Changing a minibinder against a GNAT family acetyltransferase

The starting design was an 82-residue minibinder that met its target, a GNAT family acetyltransferase from Rhodobacterales, with its third helix and the loop that follows it. Nothing here was tested at the bench: the structures and all effects on binding are a model's predictions.

Target sequence: MEQGAQINLTQEADFADEIEAKLLCELRNKSTQSENAAFSLALSDASGATLGGLTASTAYGWLLIKVLFVEPPARGQGYGRDLIDAALSRAKELGCHSAWLDTSDAAAHHFYLSQGFVTFGALANELNQAPMGHQRWFMKRVI

Starting design: SFDYDDEDVLDFLEEAVEEDDEEEAMEIFEDVIEEAEENGNVELANRYRELKAIAEAYFRYGLDFDAFKKAKEEFKAWLEAQ

A model of the two together, with the target as the first chain:
């Protein structure tokens, strides 16, 4: 008689979707659920051309800032701050109390520090860990 | 070797950033970082990298110029303490 579980690598998308759905179904039955939202902010010039944007989502009272981008010609004019301010305002309307994000870009890290975010964790590669010198900051602030 | 001392370089960087000359500022940063590394001065190279990241925050995201200027003055004070 042969007994035992087997563990195999799989890359089938249907399998990943099925397992994730099973977990989500179980969590809905056992845990408080959040009314989540996703939104984007578009920064445009007077002609309607895109100058930049921000993407975000909300869950459990937290805004997650996913992407912030300002087109090179539009940089140096405070639009990154304007986009953050608008995202925080929208998140407050949606009932969020705080915001968080992560970044591996040192320029973004300094920018978010200037916007009232604080670092609460980091993932850093040490000497002899590839890629050497890579770091990722996890940051938060109250809205 | 770079012909200017680091305090003069910091003032030149401030001027380039204030004038919104990103290309000039980045060329200066890249040159002084490379020279510091070639000289084995890792601490100086890291100081310039940190200030460069703050300049990039100014150019890319609109960090206040006063924040860049404050960081530059802190670097300058560190230089004077060496």
């Amino acid at each position: 008689m042969e007994q035992g579980a087997q563990i195999n690598l799989t890359q089938e998308a249907d399998f990943a979707d099925e397992i994730e759905a099973k977990l989500l179904c179980e969590l809905r039955n056992k845990s408080t659920q959040s009314e989540n939202a996703a939104f984007s902010l578009a920064l445009s010039d007077a002609s309607g051309a895109t100058l930049g944007g921000l993407t975000a989502s909300t869950a459990y009272g937290w805004l997650l800032i996913k992407v912030l981008f300002v087109e090179p010609p539009a940089r140096g004019q405070g639009y990154g701050r304007d986009l953050i301010d608008a995202a925080l305002s929208r998140a407050k309307e949606l009932g969020c109390h705080s915001a968080w994000l992560d970044t591996s870009d040192a320029a973004a890290h300094h920018f978010y520090l200037s916007q009232g975010f604080v670092t609460f964790g980091a993932l850093a590669n040490e000497l002899n860990q590839a890629p050497m010198g890579h770091q990722r900051w996890f940051m938060k602030r109250v809205i | 070797s770079f012909d200017y001392d680091d305090e003069d370089v910091l003032d030149f960087l401030e001027e380039a950033v204030e004038e919104d000359d990103e290309e000039e500022a980045m060329e200066i940063f890249e040159d002084v970082i490379e020279e510091a590394e070639e000289n084995g001065n890792v601490e100086l190279a890291n100081r310039y990298r940190e200030l460069k990241a703050i300049a990039e925050a100014y150019f890319r995201y609109g960090l206040d110029f006063d924040a860049f200027k404050k960081a530059k003055e802190e670097f300058k004070a560190w230089l004077e303490a060496q």

Along the binder's third helix, E50, A53, I54 and A57 lay against a target helix carrying A106, A107, H110 and F111. Near the helix's end, the binder's F59 made a backbone hydrogen bond to the target's G76, while R60 lay between the target's R75 and D105. The binder's Y61 sat among the target's L68, A107, A108 and F111 and formed hydrogen bonds with G80 and D105. In the binder's loop, G62 and D64 engaged the target's R81, and L63 rested against the target's S114.

Each step changed the binder in the best design so far and was compared with that design.

Step 1. L63D was computed to be unfavorable and was not kept. The loop leucine had rested against the target's S114, and with aspartate in its place the model could not settle on a binding arrangement. Aspartate is shorter and charged, so a plausible reading is that it gave up nonpolar contact and brought in a group that is costly to take out of water.

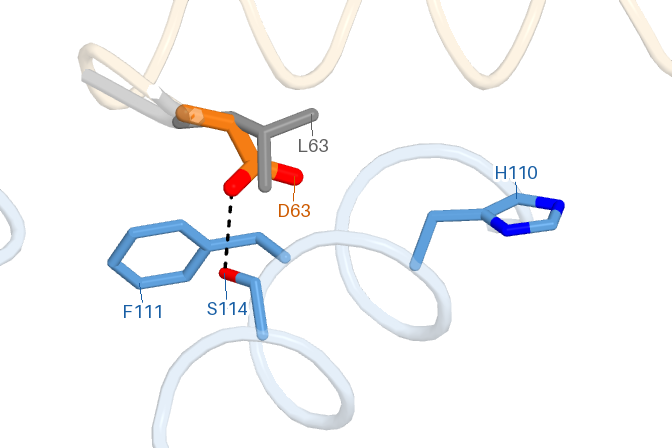
L63D beside the target's H110, F111 and S114, with the old side chain in gray, the new one in orange and target residues in blue. Dashes in these pictures mark polar contacts in a single prediction; the text goes by what most predictions agree on, which may be fewer bonds.

Step 2. E50D came out neutral in the computation, so E50 stayed. On the binder's third helix, the glutamate had leaned against the target's H110 and formed a hydrogen bond with it. Aspartate, one carbon shorter, only grazed the histidine. Losing that bond at no evident cost suggests it contributed little, as is common when water can stand in for a polar partner.

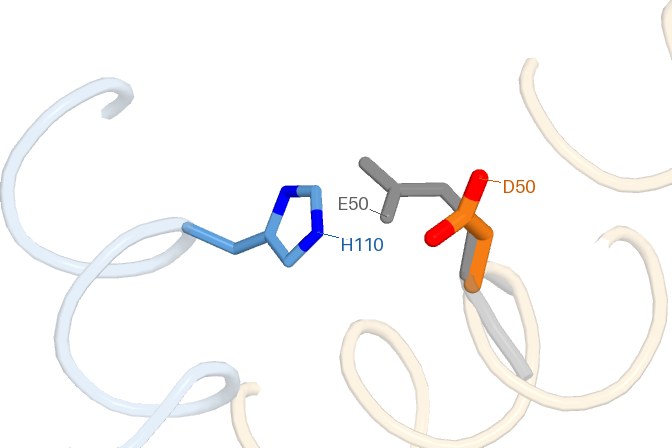
E50D with the target's H110.

Step 3. For Y61F the computed effect was neutral, and the tyrosine remained. Phenylalanine kept the ring's contacts with the target's L68, A107, A108 and F111 but, lacking a hydroxyl, lost the hydrogen bond to D105. The backbone bond to the target's G80 also disappeared, as did those from the binder's F59 and G62 to the target's G76 and R81. The ring's fit seems to have mattered more than these bonds did.

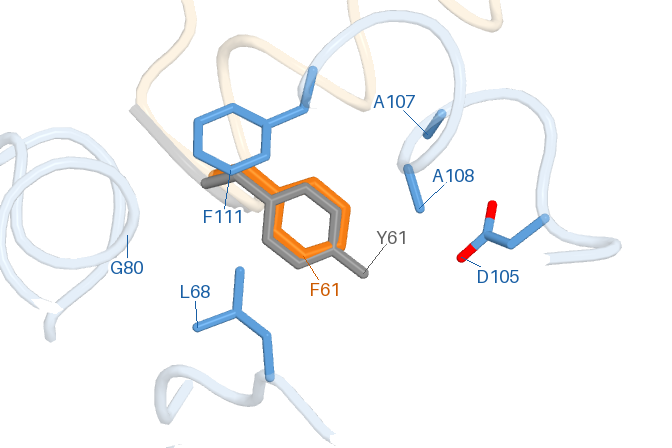
Y61F among the target's L68, G80, D105, A107, A108 and F111.

Step 4. A53T made no appreciable computed difference and was left behind. Alanine at this helix position had touched only the target's A106, whereas the larger threonine also reached A107 and H110. Meanwhile, the binder's E50 lost its hold on H110, hydrogen bond included. The gain and loss may have cancelled, or neither may have counted for much.

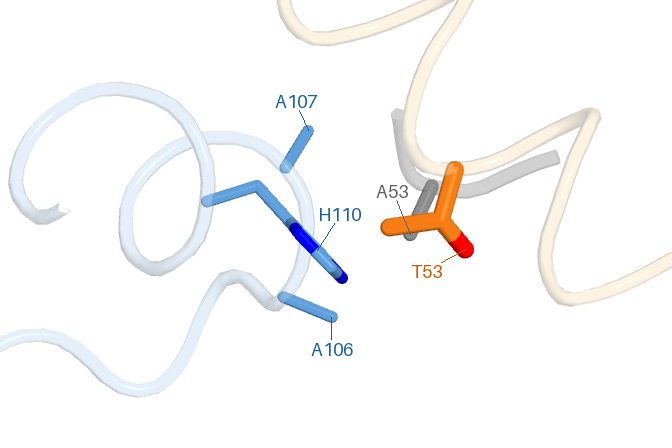
A53T facing the target's A106, A107 and H110.

Step 5. E50R+A57M+F59W was computed to be strongly unfavorable, and the set was discarded. Before these changes to the third helix, E50 had bonded to the target's H110, A57 had fitted against A107 and F111, and F59 had made its backbone bond to G76. Afterward there was no dependable model of the complex. Methionine may have crowded the space that alanine occupied, but a charge reversal and a larger ring arrived with it, so no single change could be blamed.

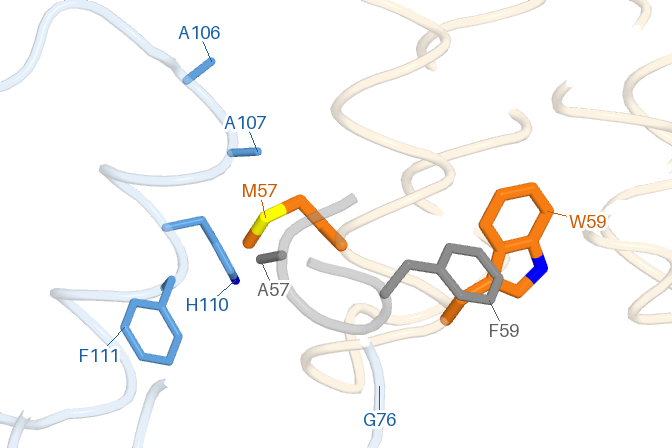
A57M and F59W near the target's G76, A106, A107, H110 and F111.

Step 6. The computation found L63Q unfavorable, so the leucine stayed. Its contact with the target's S114 gave way to an uncertain placement of the whole binder. Glutamine is uncharged and closer to leucine in size than aspartate is, which suggests that polarity, even without charge, suited this loop position poorly.

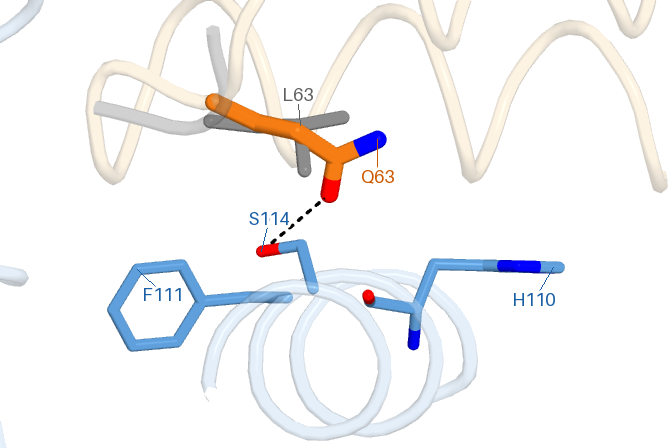
L63Q next to the target's H110, F111 and S114.

Step 7. L63E was also computed to be unfavorable and was dropped. Where leucine had met the target's S114, glutamate left the binder without a reliable position. Aspartate, glutamine and glutamate together pointed to a preference for a nonpolar side chain here, perhaps because the target's aromatic F111 lay nearby.

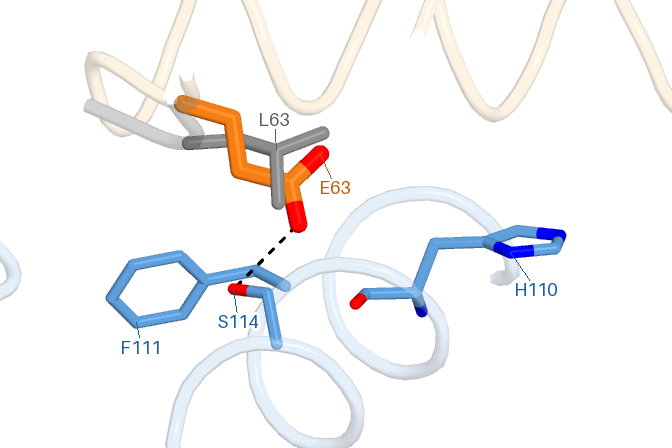
L63E alongside the target's H110, F111 and S114.

Step 8. R60I was computed to be favorable, and this became the best design so far. Near the end of the third helix, the arginine had formed a salt bridge with the target's D105, but it had also held its positive charge close to the target's R75. Isoleucine kept the contact with R75 while removing both the attraction and the repulsion, and the binder's L63 gained contact with the target's F111. Relief from the like charge probably outweighed the lost salt bridge. An arginine on a target can be met with a nonpolar side chain, since much of its length is hydrocarbon.

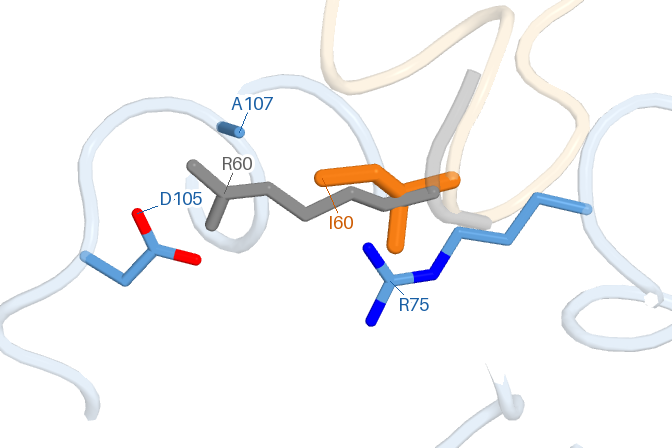
R60I with the target's R75, D105 and A107.

Step 9. F59L proved strongly unfavorable in the computation and was not carried forward. The phenylalanine had been bonded to the target's G76 through its backbone, and the leucine variant could not be placed with any certainty. Leucine has the same backbone groups, so that bond does not explain the result. The broad aromatic ring may have helped hold the helix end in shape or cover the target's loop.

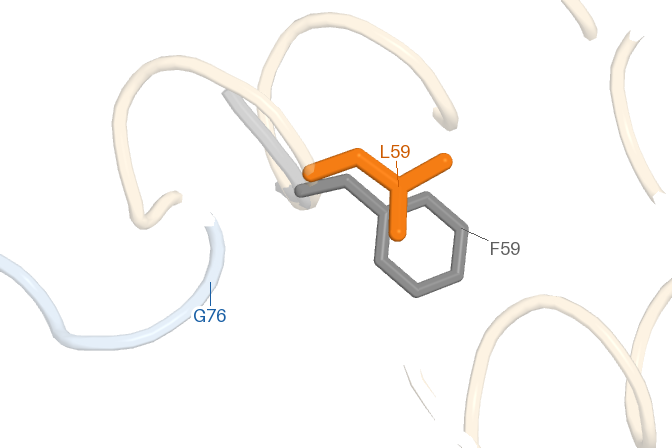
F59L near the target's G76.

Step 10. With I60G, the computed effect was strongly unfavorable, and the isoleucine was retained. It had lain against the target's R75, whereas glycine yielded no trustworthy binding arrangement. Glycine offers no side chain for contact and tends to loosen a helix. Avoiding positive charge was apparently not enough at position 60, which also seemed to need some bulk.

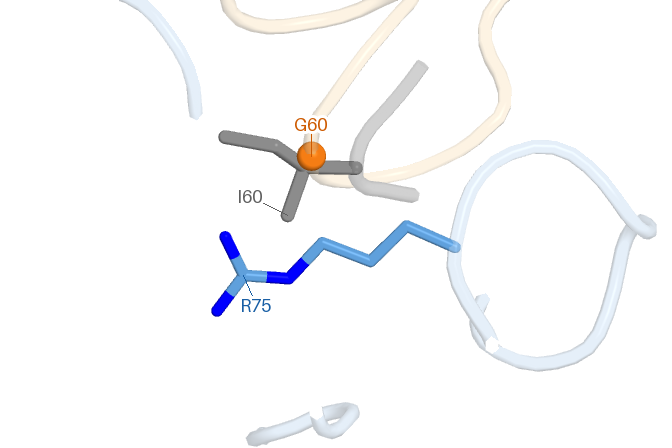
I60G beside the target's R75.

Step 11. L63M was computed to be neutral, leaving the best design so far unchanged. In that design the loop leucine touched the target's H110, F111 and S114, while methionine touched only S114. It nevertheless held up where the polar replacements had not, which fits the idea that a flexible, nonpolar side chain mattered more than the exact contacts.

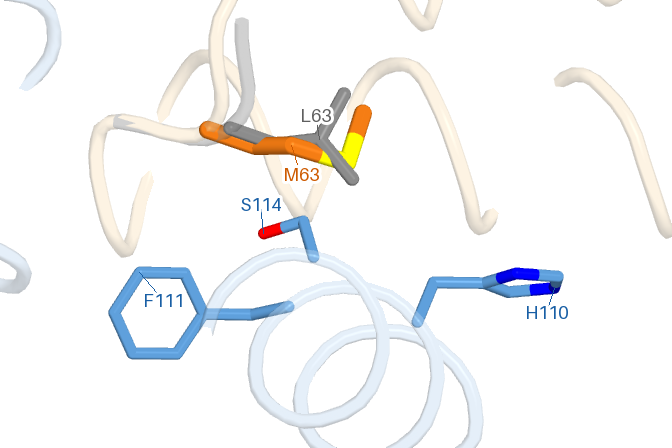
L63M with the target's H110, F111 and S114.

Step 12. A57M+Y61H+L63A was computed to be very unfavorable, and none of it was kept. A57 and L63 had both met the target's H110 and F111, while Y61 had filled the space among L68, A107, A108 and F111. The variant enlarged the alanine, shrank the leucine and gave position 61 a smaller, more polar ring, and the model found no convincing way to seat it. Each change could have disturbed the fit around the target's F111, but their effects could not be separated.

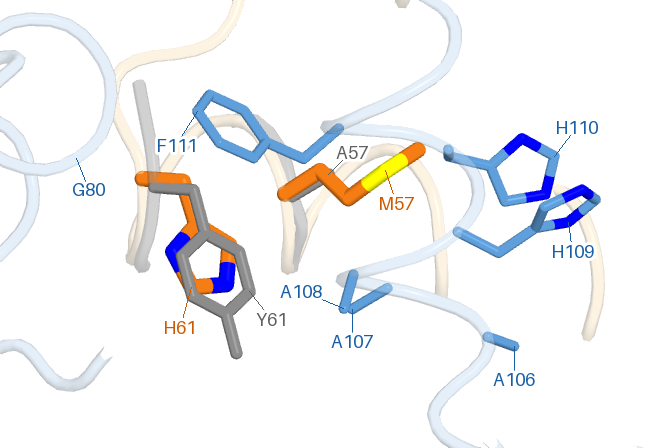
Y61H and A57M, laid onto the earlier design's pose, near the target's G80, A107, A108, H110 and F111.

Step 13. The computed result for E50P+E56M+L63F was strongly unfavorable, so the set was abandoned. On the binder's helix, E50 had touched the target's H110 and E56 had just brushed A107; in the loop, L63 had met H110, F111 and S114. The variant's position on the target was unresolved. Proline can disrupt a helix and phenylalanine may have been too bulky for the loop, though none of these changes was tried alone.

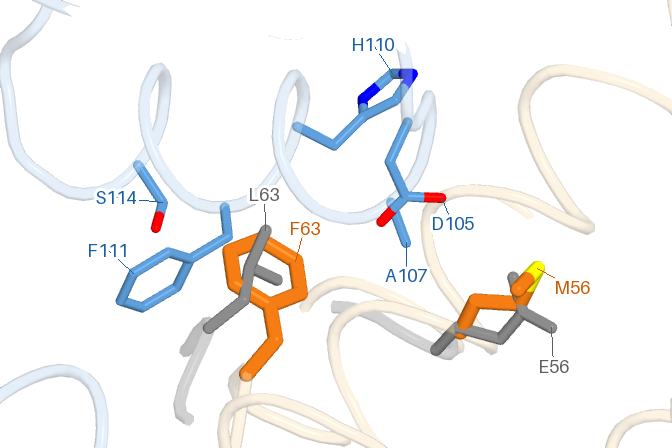
L63F and E56M near the target's D105, A107, H110, F111 and S114.

Step 14. Y61S was computed to be strongly unfavorable, and the tyrosine stayed. Besides its ring contacts with the target's L68, A107, A108 and F111, it had made hydrogen bonds to G80, R81 and D105. With serine, no credible complex emerged. Phenylalanine had dropped the hydroxyl and been tolerated, while serine kept a hydroxyl and dropped the ring, so the ring was very likely what this site needed.

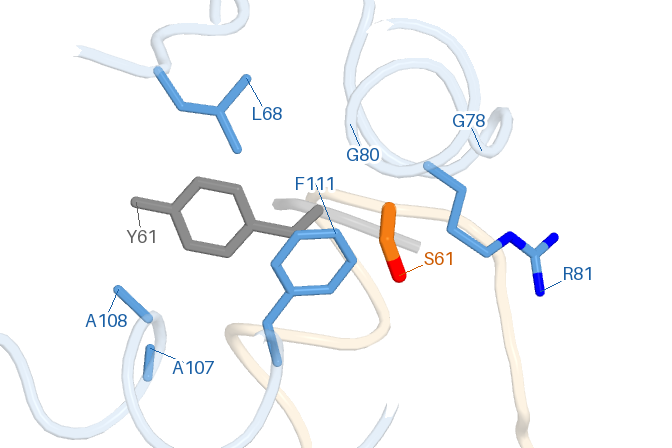
Y61S, laid onto the earlier design's pose, among the target's L68, G80, R81, A107, A108 and F111.

Step 15. L63Y turned out strongly unfavorable in the computation and was set aside. Leucine had fitted against the target's H110, F111 and S114, but the tyrosine variant had no well-defined place on the target. A large, rigid ring with a polar tip probably could not adapt to a spot that accepted leucine and methionine.

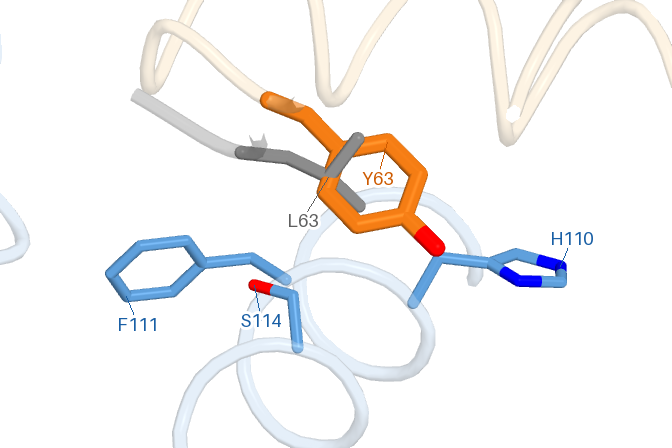
L63Y against the target's H110, F111 and S114.

Step 16. V17L+L63M+D64E was computed to be favorable, and all three changes entered the best design so far. In the loop, D64 had by then made only glancing contact with the target's R81, while the longer glutamate lay against it and formed a salt bridge. Methionine at 63 again kept S114 and gave up H110 and F111. Position 17, in the binder's first helix, had no lasting target contact before or after. Since L63M alone had been neutral, the salt bridge is an appealing explanation, but an effect of V17L on the binder's fold, or of the combination, cannot be excluded.

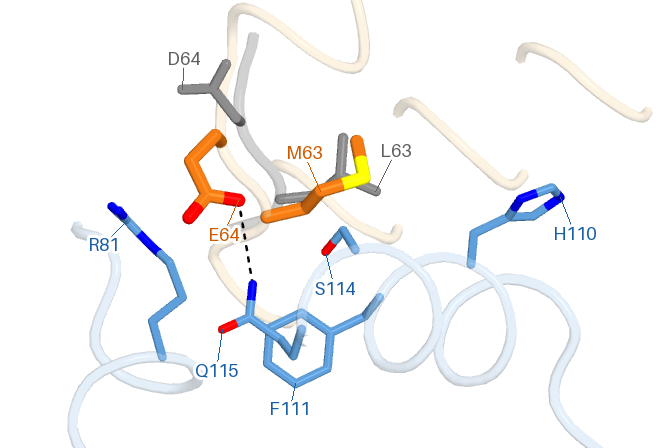
L63M and D64E with the target's R81, H110, F111, S114 and Q115.

Step 17. The computation found F59W favorable, and it was kept. Like the phenylalanine before it, tryptophan lay against the target's R75 and G76 and made the backbone bond to G76, so the contacts alone do not explain the gain. A broader ring may have covered that loop better, which would also fit leucine's poor showing. F59W had been part of the unfavorable set in step 5, which now looked more likely to reflect E50R, A57M or the combination, although the rest of the binder had changed in between.

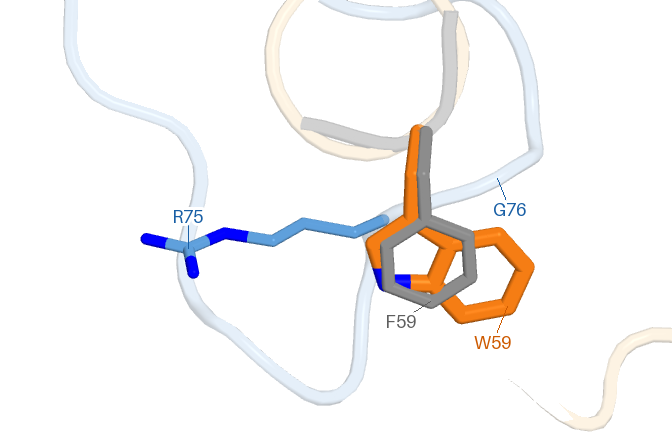
F59W beside the target's R75 and G76.

The design from step 17 was the best overall, carrying V17L+F59W+R60I+L63M+D64E. It was computed to be far more favorable than the start, and the model was confident of its interface.

Final design: SFDYDDEDVLDFLEEALEEDDEEEAMEIFEDVIEEAEENGNVELANRYRELKAIAEAYWIYGMEFDAFKKAKEEFKAWLEAQ

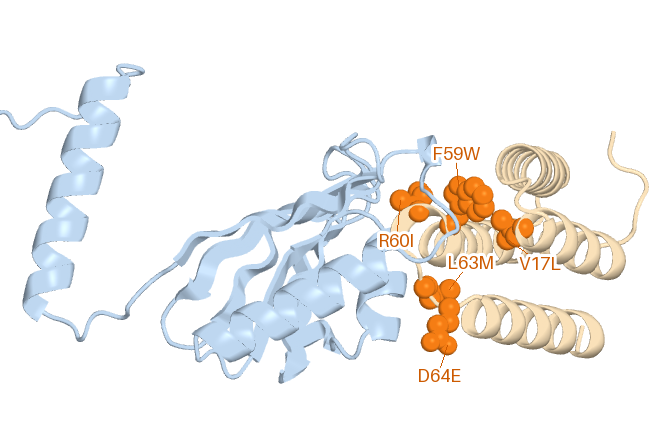
The final complex, with the target in pale blue, the binder in pale orange and side chains that differ from the start as orange spheres.

For this target, the predictions favor an interface carried by the end of the binder's third helix and the adjoining loop. Binder position 61 calls for an aromatic ring, tyrosine or phenylalanine, among the target's L68, A107, A108 and F111. Position 59 does best with a large aromatic against the target's R75 and G76, and position 60 with a nonpolar side chain such as isoleucine beside R75. Leucine or methionine suits position 63, next to the target's S114. Glutamate at 64 is reasonable near the target's R81, though it was never tested alone and its salt bridge was not among the final design's contacts.

The binder's A53, I54 and A57 completed the contact with the target's helix, and G62 bonded to the target's R81 through its backbone. Positions 50 and 53 tolerated modest changes, while methionine at 57 appeared only in unfavorable combinations. The predictions argue against leucine at 59, glycine or a positive charge at 60, serine in place of the ring at 61, and polar side chains or tyrosine at 63.